The starting design was a 118-residue nanobody (VHH) modelled against a monooxygenase from Zavarzinia, of which the target sequence may be one domain. Every structure and binding outcome here came from a computed prediction, not a measurement.

Starting design: QVQLQESGGGLVQAGGSLRLSCAASGTSVSSNIMGWYRQAPGKERELVAGILTNGGTNYADSVKSRFTISRDNAKNTVYLQMNSLKPEDTAVYYCAALSFGYPITWYWGQGTQVTVSS

Target: MSEAATRHEGPSNNMVGPVLRAGELADVIVEAIRRDNPDDDVNVIDKRAYLRVQVDGECVVRRATVEELLRRPFLMQEIEPILASFAGQIEATERYIRFFLDNRR

A model of the two together, with the target as the first chain:
Amino acid sequence: MSEAATRHEGPSNNMVGPVLRAGELADVIVEAIRRDNPDDDVNVIDKRAYLRVQVDGECVVRRATVEELLRRPFLMQEIEPILASFAGQIEATERYIRFFLDNRR
Amino acid sequence: QVQLQESGGGLVQAGGSLRLSCAASGTSVSSNIMGWYRQAPGKERELVAGILTNGGTNYADSVKSRFTISRDNAKNTVYLQMNSLKPEDTAVYYCAALSFGYPITWYWGQGTQVTVSS
């Protein structure tokens, strides 16, 4: 078997997650991500106007967690205006947004 | 009713270029996160390129610098410019729209075949 081709998909290509415009909601979303991905190291890079969130392989944020932190009803649609970019693939429903790598080539 | 119609696929020699188009009706491309996905036989579908409502873009590492997603709001059309094509780019390419409307909804086109010969 070829060792070179399969081993060069190293961890640096596996980081997923949103880039969020800085603000109160972005801070809440980051905390929700920490709670919703408890077995992962959540790395947050602060670029002042933007926060880049990085998680290995899969990053989930759930509506229920954001509502708990905000102590008010929350719609996942409220995230879109502050979502500046993202890495990975996106899956979005009324209950959560998930950033992920589904297939390793 | 939302519809996405891809065009521009075909057979091309390695090193060549193609431009895919995705014409939308029933929704505005500026109101959706638009994306191009591809699926080769026996493989899972993968994101190739995306463009957010704010104009921000992201690309799969395998196509970065070779492919460019763009949007023409006046024509309600999204494009994928594919340069320096390789045989491994051979796949069915799908246009997709993710609406953060009520409810959050995905829309998919029917796909267009891209075949890159060596």

Numbering is sequential along each chain, not by an antibody scheme. The binder's CDR2 sat against target Glu80 and the stretch from Leu83 to Phe86. CDR3 lay across the target helix bearing Gln77 and Glu80 and the strand residues Ile90, Ala92, Thr93 and Ile97. In the binder's framework, Leu47 rested on target Gln89, and Glu44 lay near the like charge of target Asp102. This design was the first reference, and each variant was built on and compared with the reference of its time.

The L52G variant, in CDR2, was predicted to reduce affinity greatly. Binder Leu52 had nestled against target Leu83, Ser85 and Phe86, and with glycine the binder could not be placed reliably. Removing the side chain probably left this partly hydrophobic patch uncovered and made the loop more flexible.

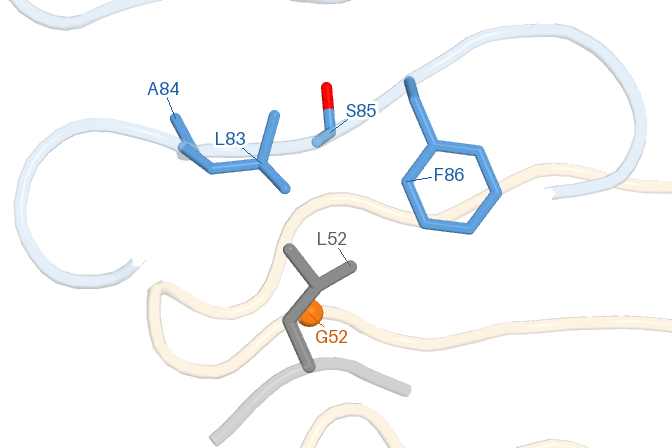
L52G is shown with the old side chain in gray, the new residue in orange and target Leu83, Ala84, Ser85 and Phe86 in blue. Here and below, any dashes link polar atoms that lie close in one sampled model; the discussion ignores those that don't recur across predictions.

The form of the binder with P103I and I104L, both in CDR3, gripped the target far less tightly in the prediction. Binder Pro103 had only grazed target Gln77 and Glu94, whereas Ile104 had fitted against Gln77, Ala92, Thr93 and Glu94, with a hydrogen bond from its backbone to Glu94. No dependable binding mode emerged. Losing either proline's rigidity or isoleucine's shape could have been responsible.

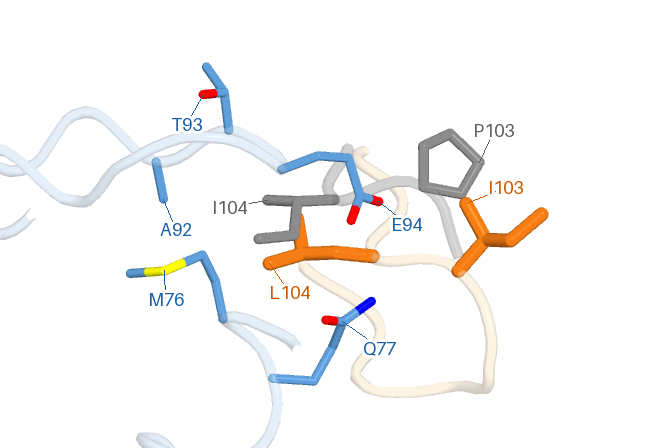
P103I and I104L are shown with target Met76, Gln77, Ala92, Thr93 and Glu94.

With L98I and F100R in CDR3, the complex was predicted to be much looser than with the reference. Binder Leu98 had contacted target Ile90 and Ala92, and Phe100 had sat among Gln77, Glu80, Ala92 and Ile97. The variant's position on the target was uncertain. Arginine might pair with Glu80, but its charge would suit the nonpolar part of this site poorly. Its effect could not be separated from that of L98I.

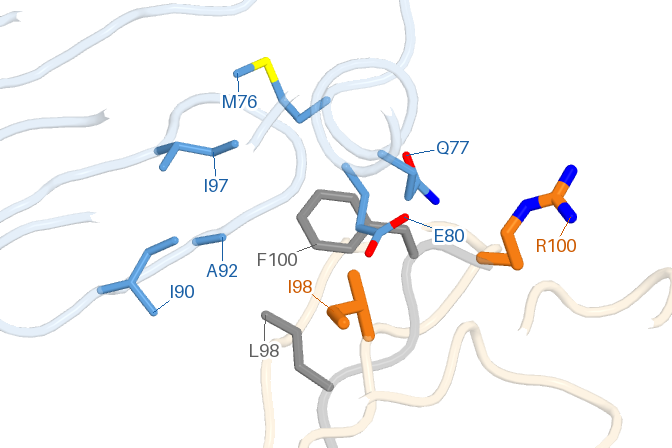
L98I and F100R are shown near target Gln77, Glu80, Ile90, Ala92 and Ile97.

With the CDR2 mutation N54Y, the binder was expected to bind more strongly. Binder Asn54 had hydrogen-bonded to the backbone of target Leu83, while Tyr54 lay against Arg21 and Pro81. The ring's broad surface may have outweighed that lost bond, along with the lost contacts of binder Leu47 with target Gln89 and binder Leu98 with target Ile90. This variant became the reference.

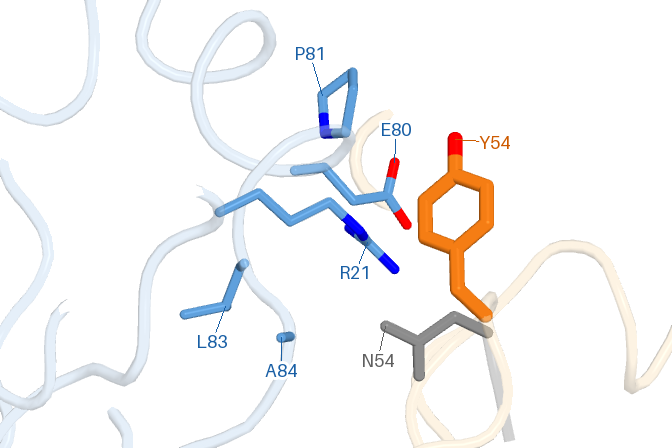
N54Y is shown with target Arg21, Glu80, Pro81, Leu83 and Ala84.

Together, N58Y in CDR2 and W106G in CDR3 left the binder with far weaker predicted binding. Binder Asn58 had leaned on target Phe86 and hydrogen-bonded to the backbone of Gly88, and binder Trp106 had contacted target Ile90. The variant found no clear seat. Tyrosine may have been too large to keep that hydrogen bond, or glycine may have loosened CDR3.

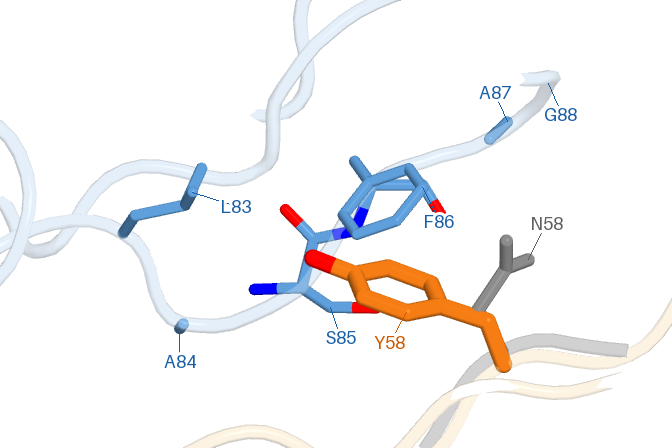
N58Y is shown laid onto the earlier design's pose, beside target Leu83 through Gly88.

For W106L alone, the computed outcome was tighter binding than the reference. Leu106 gave up tryptophan's contact with target Ile90 and made no consistent contact of its own, but binder Leu47 and Leu98 returned to target Gln89 and Ile90, respectively. The benefit therefore seemed indirect, with the smaller side chain perhaps letting its neighbours settle. W106L joined N54Y in the reference.

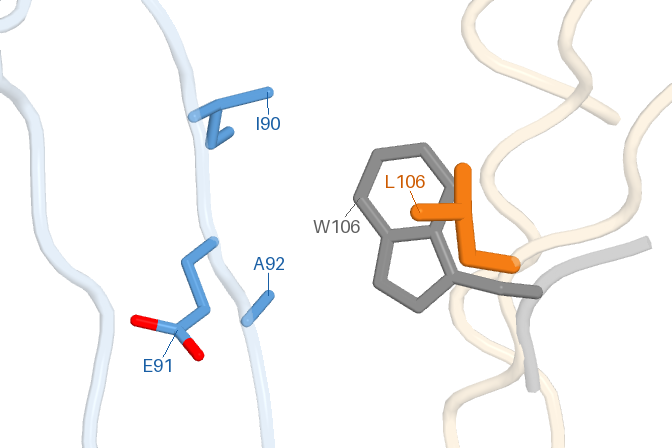
W106L is shown with target Ile90, Glu91 and Ala92.

The G101K variant, in CDR3, sharply lowered predicted affinity. The backbone of binder Gly101 had hydrogen-bonded to target Gln77, which lysine merely brushed. Binder Phe100 lost target Ala92, binder Tyr102 shifted from target Gln77 to Glu94, and binder Glu46 came near the like charge of target Asp102. Glycine probably allowed a loop shape that lysine could not easily adopt.

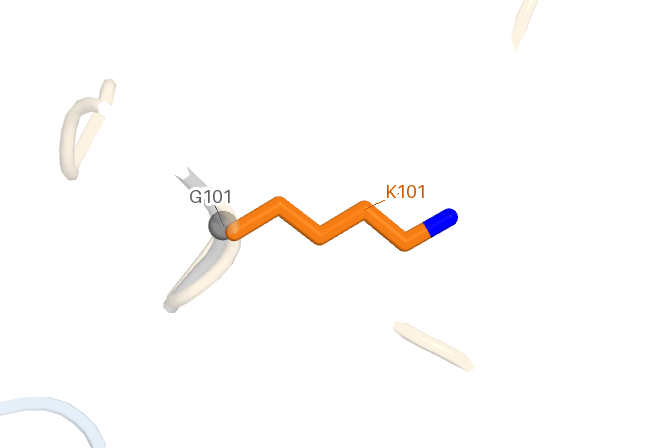
G101K is shown with no target residue close enough to be drawn.

The L52F form was modelled as holding the target far less tightly. Phe52 met the same target residues as leucine, Leu83 through Phe86, and binder Tyr54 gained contact with target Ala84, including a hydrogen bond to its backbone. However, binder Thr53 lost its hydrogen bond to target Glu80, and binder Leu47 lost both its packing and its backbone hydrogen bond with target Gln89. The larger ring may have wedged the binder out of position.

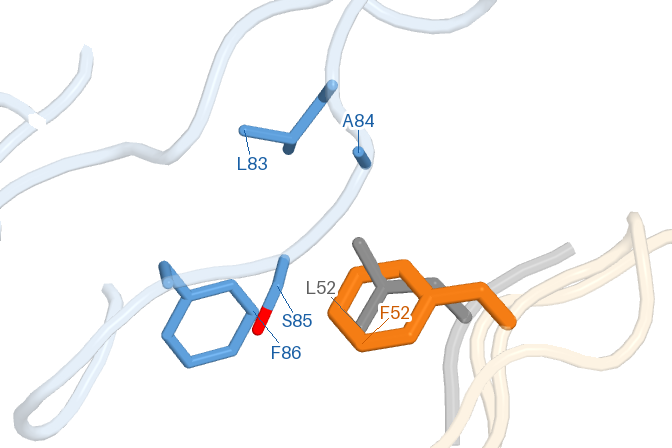
L52F is shown with target Leu83, Ala84, Ser85 and Phe86.

The complex formed by the binder bearing L52T and Y54A was predicted to be tighter. Thr52 kept leucine's contacts with target Ala84 and Phe86, gave up Leu83 and Ser85, and hydrogen-bonded to the Ala84 backbone. Binder Tyr54 had rested on target Pro81, while Ala54 only skimmed Leu83 and Ala84. Binder Thr53 gained packing against target Glu80, although binder Leu47 left target Phe86, and hydrogen bonds from binder Thr57 and Asn58 to target Ser85 and Phe86, respectively, disappeared. A compact hydroxyl side chain plausibly suited the exposed strand backbone, but neither mutation was tested alone. Both were carried into the reference.

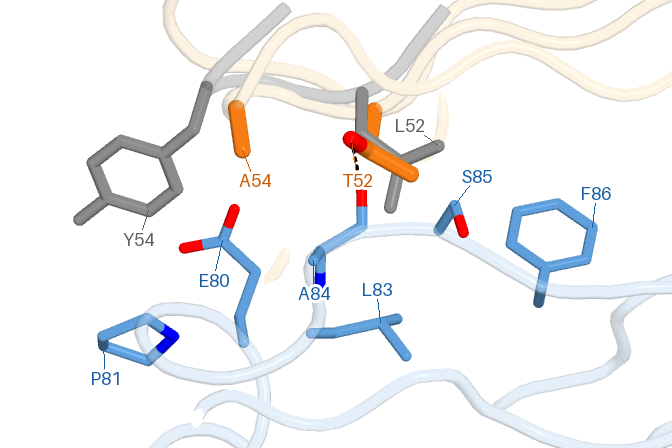
L52T and Y54A are shown with target Glu80, Pro81 and Leu83 through Phe86.

With L98F and F100K, the binder was expected to bind much less strongly. Binder Leu98 and Phe100 had between them covered target Ile90, Ala92 and Ile97, and the variant had no trustworthy placement. Crowding at position 98 and a charge replacing the ring at 100 were both possible causes.

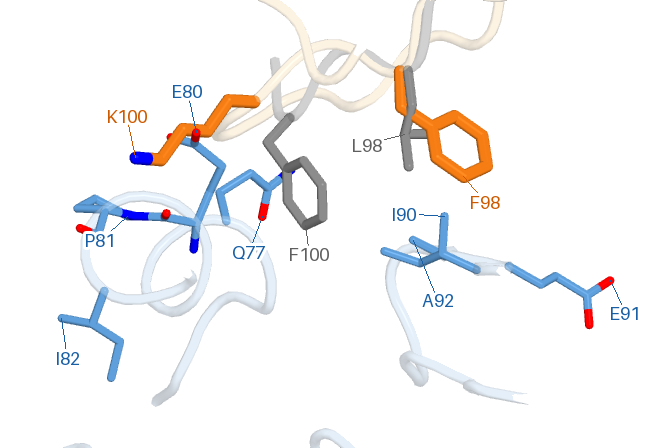
L98F and F100K are shown laid onto the earlier design's pose, near target Gln77, Glu80, Ile90 and Ala92.

Combining F100L with P103I left the binder far weaker in predicted binding. Binder Phe100 had reached from target Gln77 and Glu80 to Ala92 and Ile97, while binder Pro103 sat at the fringe. The new contacts could not be established. Leucine kept position 100 hydrophobic, so the loss may have come from its smaller size, from removing the proline, or from both.

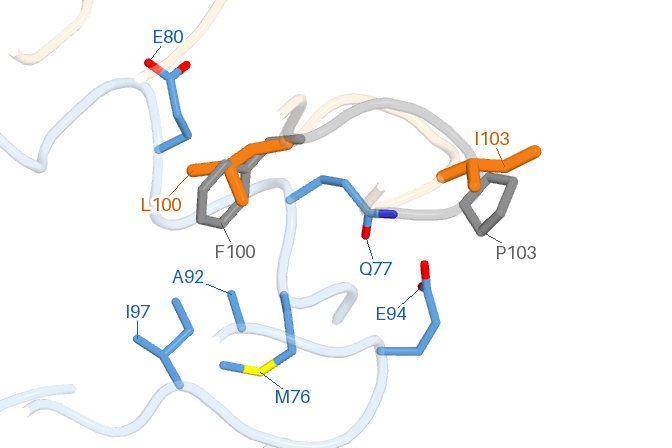
F100L and P103I are shown laid onto the earlier design's pose, near target Gln77, Glu80, Ala92, Glu94 and Ile97.

The I104T variant brought a large drop in predicted affinity. Binder Ile104 had filled the space between target Gln77 and Ala92 through Glu94, and with threonine no reliable complex was obtained. Threonine branches as isoleucine does but is shorter and polar, which suggested that branching alone was not enough.

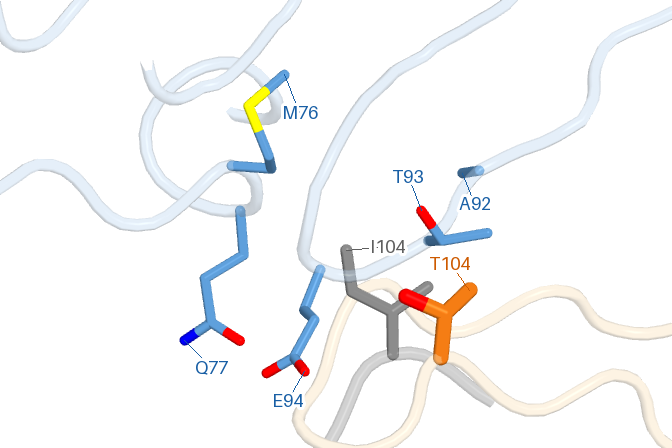
I104T is shown with target Met76, Gln77, Ala92, Thr93 and Glu94.

The form carrying F100H and Y102I had a much weaker computed grip on the target. The rings of binder Phe100 and Tyr102 had both lain against target Gln77, and the variant's docking was unresolved. Histidine may have been too polar beside target Ala92 and Ile97, and isoleucine lacked tyrosine's flat face, but neither could be singled out.

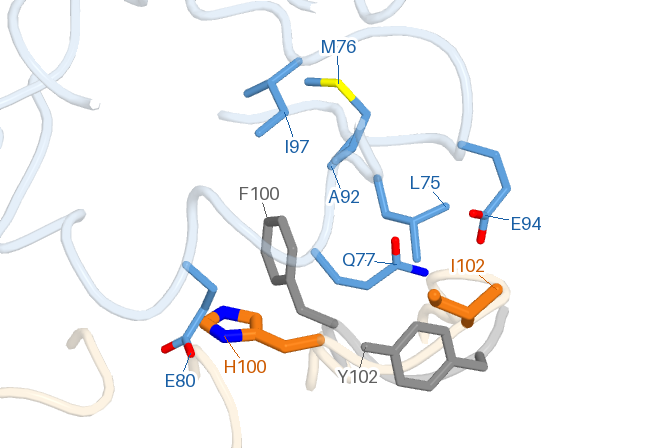
F100H and Y102I are shown laid onto the earlier design's pose, near target Leu75, Gln77, Glu80, Ala92 and Ile97.

With A54I, the complex was predicted to be about as tight as with the reference. Binder Ala54 had made only glancing contact with target Leu83 and Ala84, whereas Ile54 pressed against Arg21 and Ala84. The added contact brought no clear gain, suggesting that bulk here mattered little in this background. The reference kept Ala54.

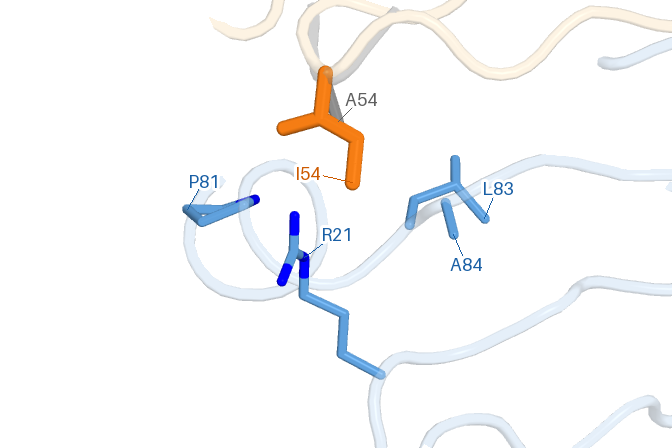
A54I is shown with target Arg21, Pro81, Leu83 and Ala84.

With N58D, the binder was expected to bind far less strongly. Binder Asn58 had contacted target Phe86 and hydrogen-bonded to the Gly88 backbone, and the aspartate variant could not be positioned with any certainty. Aspartate is nearly the same size, so its negative charge or the loss of the amide's hydrogen-bond donor was the likely cause.

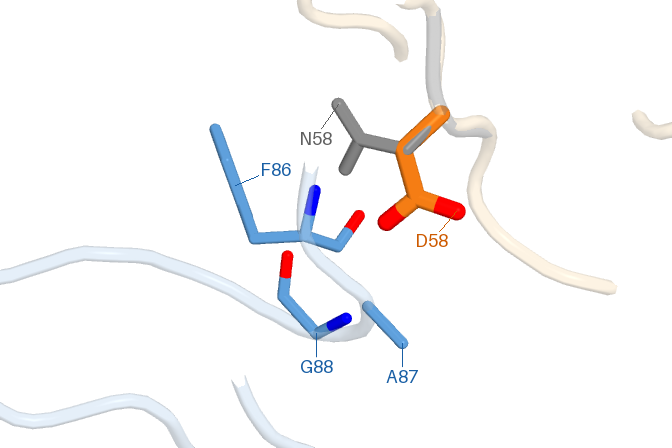
N58D is shown laid onto the earlier design's pose, beside target Phe86, Ala87 and Gly88.

The mutation P103Y left the binder holding the target much more loosely in the prediction. Like proline, Tyr103 scarcely reached target Gln77 and Glu94. Binder Tyr102 traded its packing against target Gln77 for a backbone hydrogen bond, and binder Asp61 gained contact with target Ser12. These contacts did not explain so large a loss, though proline may have helped hold CDR3 in shape.

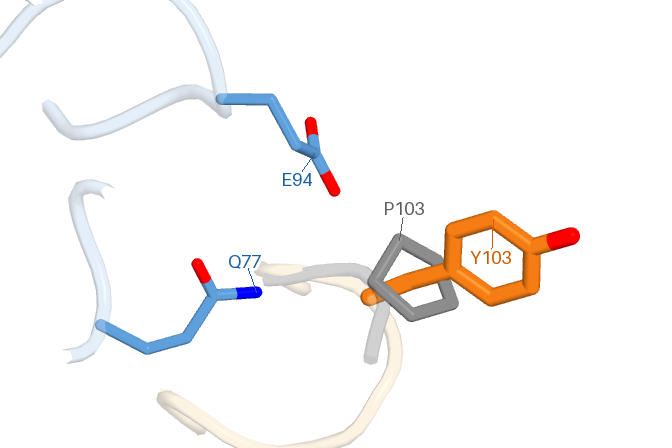
P103Y is shown with target Gln77 and Glu94.

For I104M, the computed outcome was far looser binding than the reference. Binder Ile104 had fitted against target Gln77 and Ala92 through Glu94, and methionine yielded no convincing arrangement. Since methionine is hydrophobic but unbranched and flexible, this result and I104T together suggested a site sensitive to both shape and polarity.

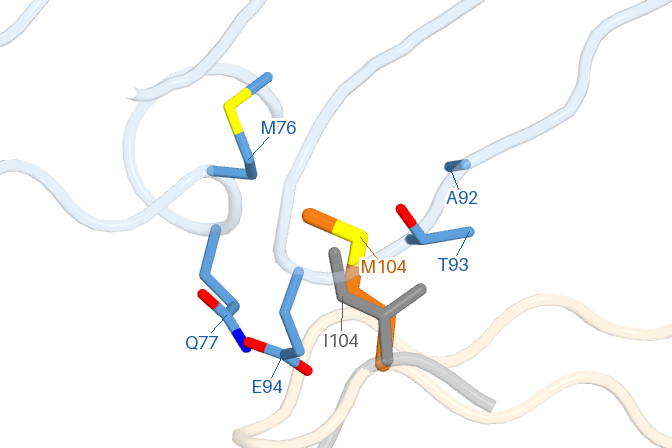
I104M is shown with target Met76, Gln77, Ala92, Thr93 and Glu94.

The best design overall carried L52T, N54A (by way of tyrosine) and W106L. It was predicted to bind far more tightly than the starting design, and its interface was modelled with confidence.

Final design: QVQLQESGGGLVQAGGSLRLSCAASGTSVSSNIMGWYRQAPGKERELVAGITTAGGTNYADSVKSRFTISRDNAKNTVYLQMNSLKPEDTAVYYCAALSFGYPITLYWGQGTQVTVSS

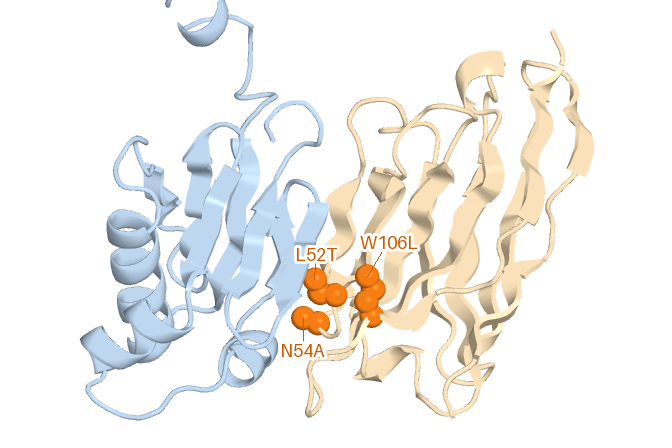
The whole final complex is shown with the target in pale blue, the binder in pale orange and the side chains that differ from the start as orange spheres.

Against this target, the predictions favored a binder that kept its central CDR3 intact. Binder Leu98, Phe100 and Ile104 supplied aliphatic, aromatic and branched hydrophobic side chains around target Ala92, while Gly101 and Tyr102 engaged target Gln77 and Pro103 probably set the loop's shape. In CDR2, they favored compact, neutral hydrogen-bonding residues: Thr52 and Asn58 for the backbone on either side of target Phe86, with the unvaried Thr53 at target Glu80. Binder position 54 accepted several side chains, and leucine was preferred to tryptophan at 106. The predictions argued against glycine or a bulky ring at 52, a negative charge at 58, large replacements for Gly101 or Pro103, and polar or flexible substitutes for Ile104. They also disfavored every variant lacking Phe100, although each of those carried a second mutation.